# Mutations in a nanobody modelled against a Streptomyces DUF6415 protein

The target was a DUF6415 family natural product biosynthesis protein from Streptomyces.

Target sequence: MSAPSPGADTSDAPPPSGPTRPAMCAAASWFLNQTTLPRHQTVKLFGEDFSAFLEQLIPQIEQLARRCAEDDTQALIALVALAGAAEARRRLGVAERPGLSGEVERVKRLARSVVALHDHYGALTDTLRHARP

Starting nanobody, numbered sequentially along the chain: QVQLVESGGGLVQAGGSLRLSCTASGRTSNIASMAWFRQAPGKERDRVSAILISDGATWYHDSVKGRFTISRDNAKNTVYLQMNSLKPEDTAVYYCAALVRLGYNSGTYRSYWGQGTQVTVSS

Predicted starting complex, target first:
Amino acid sequence: MSAPSPGADTSDAPPPSGPTRPAMCAAASWFLNQTTLPRHQTVKLFGEDFSAFLEQLIPQIEQLARRCAEDDTQALIALVALAGAAEARRRLGVAERPGLSGEVERVKRLARSVVALHDHYGALTDTLRHARP
Amino acid sequence: QVQLVESGGGLVQAGGSLRLSCTASGRTSNIASMAWFRQAPGKERDRVSAILISDGATWYHDSVKGRFTISRDNAKNTVYLQMNSLKPEDTAVYYCAALVRLGYNSGTYRSYWGQGTQVTVSS
């Protein structure tokens, strides 16, 4: 499938990609659910958006994780988020692939990290908000 | 309930290797991650390494990066910590921990901990 058609049912149309974490997560989830190869330009645009999002969110997660450490559960939530951030850093280091199919797989891995880091960010902020003195 | 049992600790000379194992039992389907911590006498507990069950993502403390490797065997519900190039500073009780998700979307978690296994690295 090249580009979503105007007026197609909403499950086939890409959600808006924007600066908010929910919008980027929705775009990543949409990209992961595609059953046919997207057009090369679509893959390029999402790859750039996912990379920029991850580059911004990784240090935020690392800073939040440094604030965690008081109780046993909070320490583990922090380690989970750090593992996700470390994986996202590795994926950001993978060079663009020359073929469309290979590049789609690379961008799907970035999309998986977008979804994961969105969730880790929520878990970190939740545990810091509910932490005991 | 989740129970964790560590094994593989012992005495080893500096430069040597050990492999720790942690086997999870009980209600293991909700385990989100497993991790290793260590605590030397008179010191605070330190983070060592973690692995996410969903995709195998890993994290290492800088002091062990390049020397320690965390891995898992899903069929055995077992996580390993391969410890190479051991130093006297690695001497500690090593604890396995599991983070268990209590609700699918809630972000409510509970931690479970093993009883620990002693690692002693002699000069």
């Amino acid at each position: 499938m090249s580009a979503p058609s105007p007026g197609a049912d909403t499950s086939d149309a890409p959600p808006p990609s924007g600066p908010t974490r929910p919008a980027m997560c929705a775009a990543a989830s949409w990209f992961l659910n595609q059953t046919t190869l997207p057009r090369h330009q679509t893959v390029k645009l999402f790859g750039e958006d996912f990379s920029a999002f991850l580059e911004q969110l990784i240090p935020q997660i690392e800073q939040l994780a440094r604030r965690c450490a008081e109780d046993d559960t909070q320490a583990l939530i922090a380690l989970v988020a750090l593992a996700g951030a470390a994986e996202a850093r590795r994926r950001l280091g993978v060079a663009e692939r020359p073929g469309l199919s290979g590049e789609v797989e690379r961008v799907k891995r970035l999309a998986r990290s977008v979804v994961a880091l969105h969730d880790h960010y929520g878990a970190l902020t939740d545990t810091l908000r509910h932490a005991r003195p | 309930q989740v129970q964790l049992v560590e094994s593989g600790g012992g005495l080893v000379q500096a430069g040597g290797s050990l492999r720790l194992s942690c086997t999870a039992s009980g209600r293991t389907s909700n385990i989100a991650s497993m991790a290793w911590f260590r605590q030397a006498p008179g010191k605070e507990r330190d983070r060592v390494s973690a692995i996410l069950i969903s995709d195998g993502a890993t994290w290492y403390h800088d002091s062990v990066k390049g020397r320690f490797t965390i891995s898992r065997d899903n069929a055995k519900n077992t996580v390993y910590l391969q410890m190479n190039s051991l130093k006297p500073e690695d001497t500690a009780v090593y604890y396995c921990a599991a983070l268990v998700r209590l609700g699918y979307n809630s972000g409510t978690y509970r931690s479970y901990w093993g009883q620990g296994t002693q690692v002693t690295v002699s000069s």

All structures and outcomes below are computed predictions, and real binding may differ from them.

## The CDR2 edge

The first candidate, p.Asp55Thr, left the modelled interface essentially unchanged. Asp55, in the binder's CDR2, had only grazed target Arg91, and threonine made no lasting contact. The opposite charges apparently contributed little at this distance, and the starting design remained the baseline.

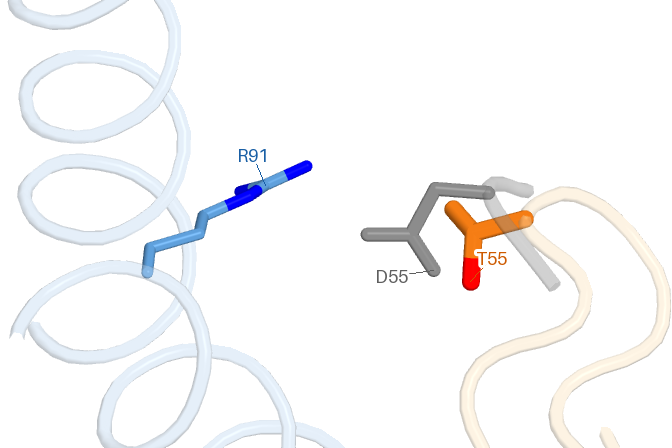
The p.Asp55Thr site near target Arg91, with the old side chain in gray, the new one in orange and the target in blue. Dashes in these pictures mark polar contacts in a single prediction; the text follows the consensus of the predictions, so the two can differ.

With p.Ala57Ser, also in CDR2, the modelled interface improved. Serine rested against target Ala83 and Glu87, just as alanine had, while elsewhere binder Arg47 gained a salt bridge to target Glu70. A small hydroxyl may suit a site bordering a charged residue, although the unchanged local contacts did not explain the gain. This candidate became the baseline.

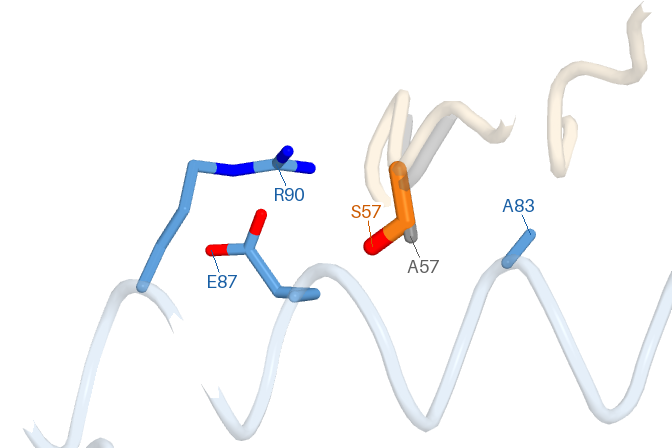
The p.Ala57Ser site with target Ala83, Glu87 and Arg90.

## CDR1 and the nonpolar helix face

Introducing p.Ala35Tyr made the modelled interface deteriorate sharply. Ala35, in CDR1, had lain just within reach of target Leu76 and Leu79, whereas the tyrosine variant could not be placed reliably on the target. The space probably could not accommodate an aromatic ring, and the mutation was dropped.

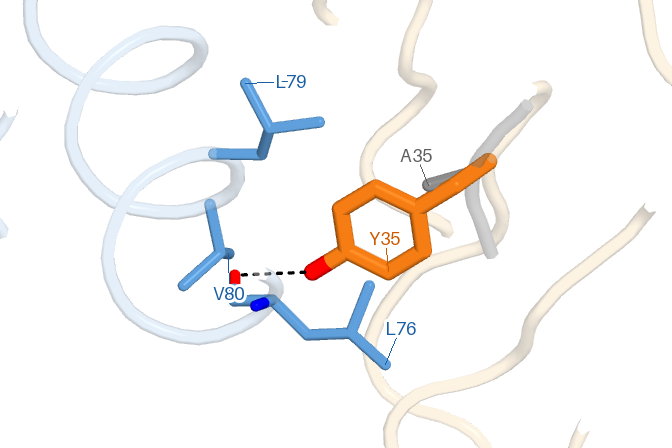
The p.Ala35Tyr site with target Leu76, Leu79 and Val80.

The CDR1 pair p.Ala32Glu + p.Ser33Ile improved the modelled interface. Serine at position 33 had only brushed target Val80, but isoleucine packed against both Leu79 and Val80. Position 32 went from no stable contact to a marginal one with Val80. The gain came despite the loss of two links to target Glu70: the salt bridge from binder Arg47 and a hydrogen bond from binder Arg45 to its backbone. Better coverage of the nonpolar helix face was a plausible cause, though neither mutation was tested alone. Both joined Ser57 in the new baseline.

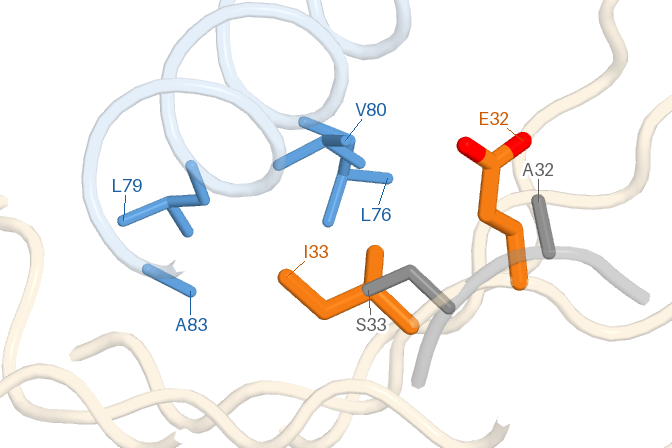
The p.Ala32Glu + p.Ser33Ile sites with target Leu76, Leu79, Val80 and Ala83.

## Positions along CDR3 and CDR1

No appreciable change in the modelled interface followed p.Thr108Gly. Neither threonine nor glycine at this CDR3 position engaged the target consistently, so removing the side chain presumably cost nothing. The baseline was kept.

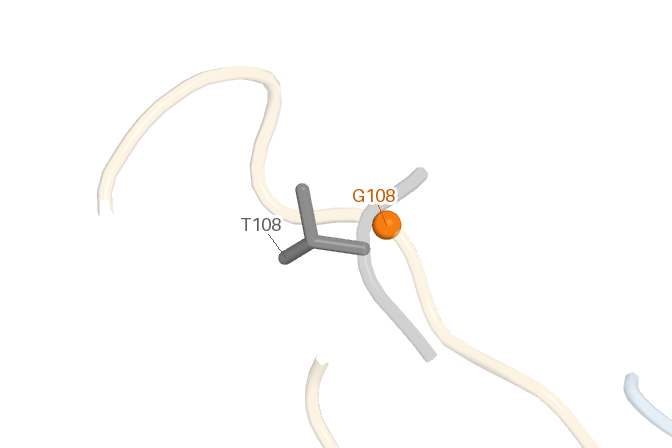
The p.Thr108Gly site, with no target residue near enough to show.

The modelled interface also held level with p.Tyr109His + p.Arg110Glu in CDR3. Histidine took over the tyrosine's packing against target Ile77, and position 110 skimmed target Thr73 whether positively or negatively charged. A smaller ring seemed sufficient at the first site and charge unimportant at the second. Neither mutation was adopted.

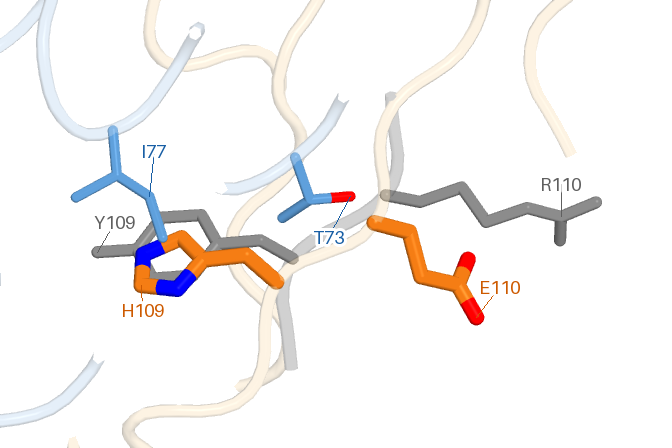
The p.Tyr109His + p.Arg110Glu sites with target Thr73 and Ile77.

For p.Ala35Asp + p.Ser106Gly, the modelled interface deteriorated severely. No dependable arrangement of the complex emerged, so the new contacts could not be assessed. In the baseline, Ser106 in CDR3 had no persistent target contact, while Ala35 lay beside target Leu76 and Leu79. Burying a carboxylate next to these leucines was the likelier problem, though the glycine could not be ruled out. Taken with the tyrosine result, this suggested that position 35 needed to be small and nonpolar. The pair was discarded.

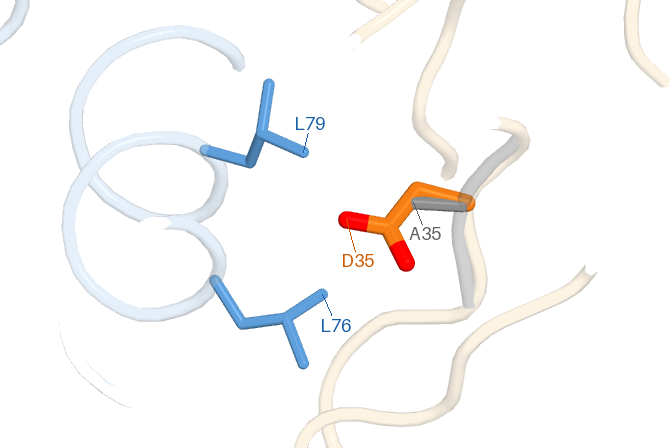
The p.Ala35Asp variant overlaid on the baseline pose, with target Leu76 and Leu79.

A large deterioration of the modelled interface came with p.Ser111Arg. This CDR3 serine had fitted against target Asp72 and Thr73 and formed a hydrogen bond with Thr73. With arginine, the binder had no credible predicted position. Although the nearby aspartate might seem to invite a positive charge, the site probably lacked room for a long side chain replacing the short hydroxyl. Serine was retained.

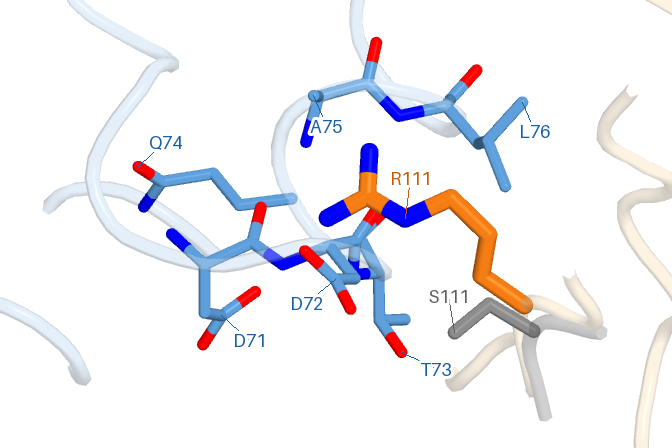
The p.Ser111Arg variant overlaid on the baseline pose, with target Asp71, Asp72, Thr73, Gln74, Ala75 and Leu76.

The mutation p.Ser29Asp made no real difference to the modelled interface. This CDR1 position had no regular contact with the target before or after, so the added charge likely had nothing to attract or repel. The baseline stood.

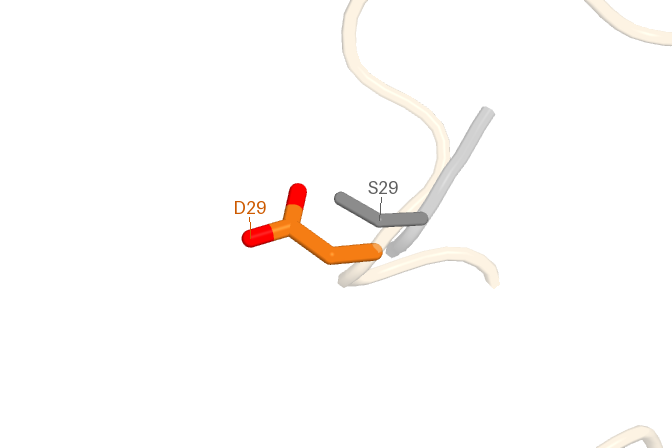
The p.Ser29Asp site, with no target residue near enough to show.

## The CDR2 contact with target Leu79

The modelled interface deteriorated with p.Ala50Val. Alanine had packed against target Leu79, and valine reached Leu76 as well, but the binder shifted. Binder Ile33 exchanged Leu79 for Leu76, and framework Phe37 left target Ala75 and Leu79 while picking up Asp72. Binder Tyr109 also met target Ala123. The two extra methyl groups appeared to push an already close-fitting surface out of register, so that added nonpolar bulk came at the expense of existing packing. The candidate was set aside.

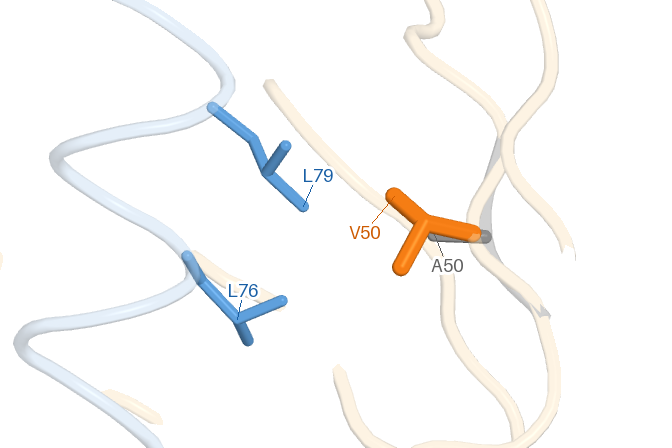
The p.Ala50Val site with target Leu76 and Leu79, showing the previous binder overlaid on the new pose.

## Loop residues around the helix face

Tested alone, p.Tyr109His left the modelled interface about where it was. Histidine again preserved the contact with target Ile77, suggesting that the tyrosine hydroxyl was dispensable. The similar result with and without p.Arg110Glu also implied little effect from that charge reversal. Tyrosine stayed in the baseline.

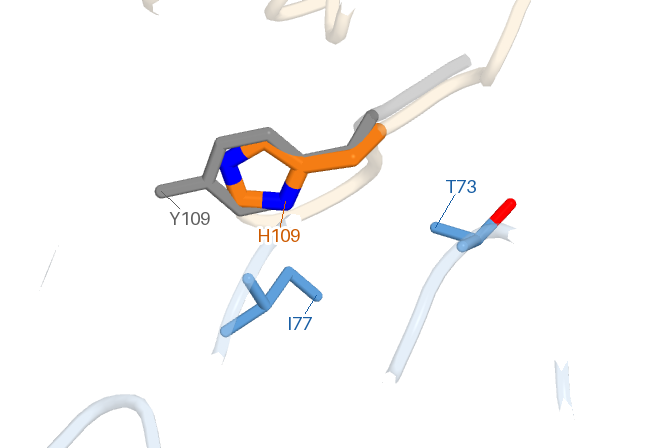
The p.Tyr109His site with target Thr73 and Ile77.

Combining p.Met34Val + p.Tyr109His was likewise neutral for the modelled interface. Position 34 in CDR1 made no sustained target contact with either side chain, and His109 still lay against target Ile77. Binder Trp113, in the framework, lost its packing on target Leu76 without evident cost. The baseline did not change.

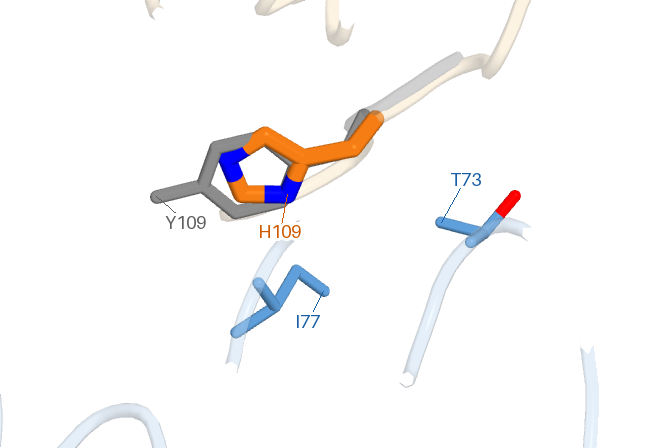
The p.Tyr109His site in the double mutant, with target Thr73 and Ile77.

On its own, p.Met34Val neither improved the modelled interface nor made it deteriorate appreciably. Valine stayed clear of the target, and the contact between binder Trp113 and target Leu76 again disappeared. Residue 34 usually faces the nanobody core, so this may have been an indirect effect of altered internal packing. The mutation was not carried forward.

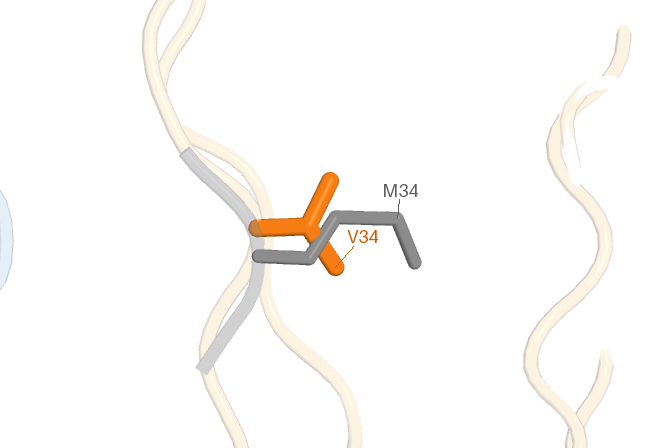
The p.Met34Val site, with no target residue near enough to show.

With p.Ala97Tyr + p.Tyr109Leu in CDR3, the modelled interface deteriorated markedly. Ala97 had packed against target Leu76, and tyrosine extended to Thr73 as well. Leu109 kept target Ile77 and added Ala123. However, the binder moved: its Phe37 lost target Ala75 and Leu79, and its Arg47 gained packing on Leu76 but lost a hydrogen bond to the backbone of Ala65. The resemblance to p.Ala50Val pointed to crowding at position 97, although the two mutations were not separated. Both were dropped.

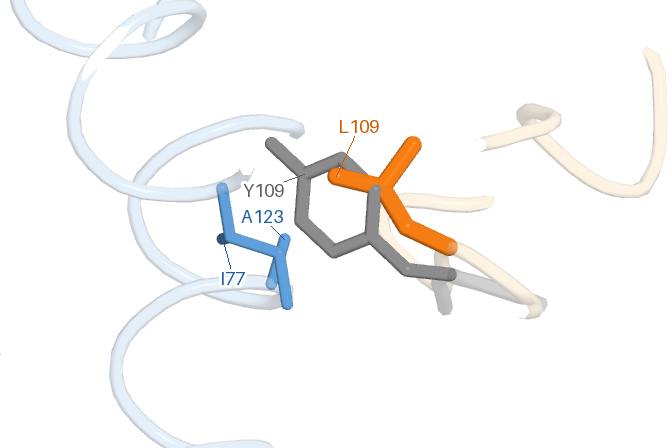
The p.Tyr109Leu site with target Ile77 and Ala123, showing the previous binder overlaid on the new pose.

The candidate p.Ile33Asp + p.Tyr109Val caused the modelled interface to deteriorate. Aspartate kept the contact with target Val80 but lost Leu79, while Val109 still packed against target Ile77. Binder Trp113 also lost target Leu76. A new salt bridge from binder Asp55 to target Arg91 and a backbone hydrogen bond between binder Ser111 and target Thr73 did not compensate. Placing a charge on the nonpolar helix face was the probable cause, but valine at position 109 may have contributed. The baseline was retained.

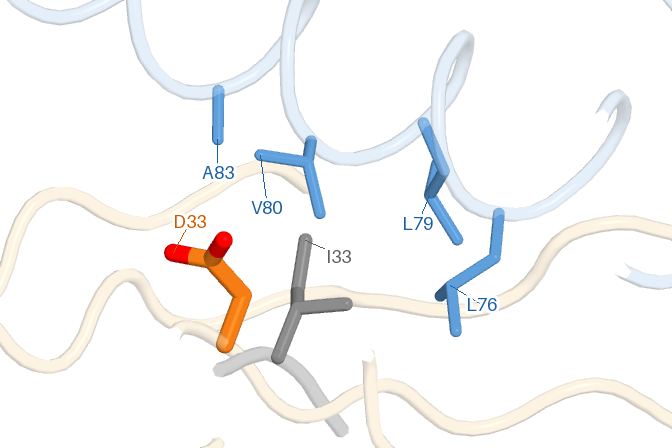
The p.Ile33Asp site with target Leu76, Leu79, Val80 and Ala83.

## What the predictions favor

The best design carried p.Ala32Glu + p.Ser33Ile + p.Ala57Ser. Its modelled interface improved on that of the starting nanobody and was predicted with confidence.

Final sequence: QVQLVESGGGLVQAGGSLRLSCTASGRTSNIEIMAWFRQAPGKERDRVSAILISDGSTWYHDSVKGRFTISRDNAKNTVYLQMNSLKPEDTAVYYCAALVRLGYNSGTYRSYWGQGTQVTVSS

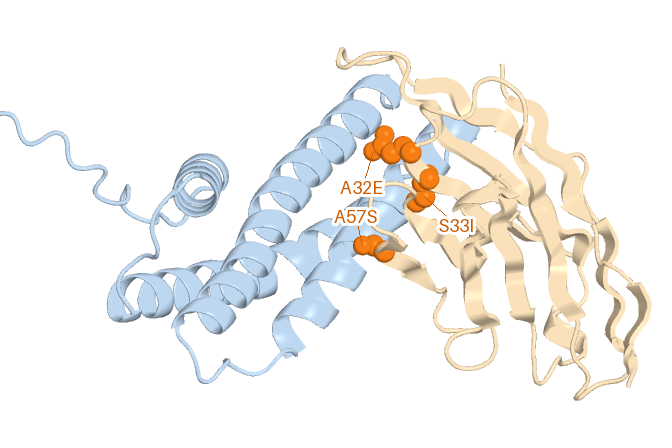
The final complex, with the target in pale blue, the binder in pale orange and the side chains that differ from the start as orange spheres.

The predictions favored close nonpolar coverage of the helix face formed by target Leu76, Ile77, Leu79, Val80 and Ala83. Binder Ile33, Phe37, Leu52, Trp59 and Leu99 supplied the larger side chains, although only position 33 among them was varied. Alanines at binder positions 35, 50 and 97 appeared to leave the room needed for that fit. At position 109, either tyrosine or histidine served against target Ile77.

Polar contacts flanked this patch. At one end, binder Arg45 formed a salt bridge with target Asp72, Trp113 packed against Asp72 and Leu76, and Arg47 hydrogen-bonded to the backbone of target Ala65 and Cys68. Binder Ser111 hydrogen-bonded to target Thr73. At the other end, binder Ser57 sat beside target Glu87, and Thr58 made a backbone hydrogen bond with target Arg90. The mutations tried at binder positions 29, 34, 55, 108 and 110 mattered little.

Overall, the predictions favored a hydrophobic side chain at binder position 33 and small hydroxyl side chains at 57 and 111. They argued against added bulk at 35, 50, 111 and probably 97, and, less directly, against negative charge at 33 or 35.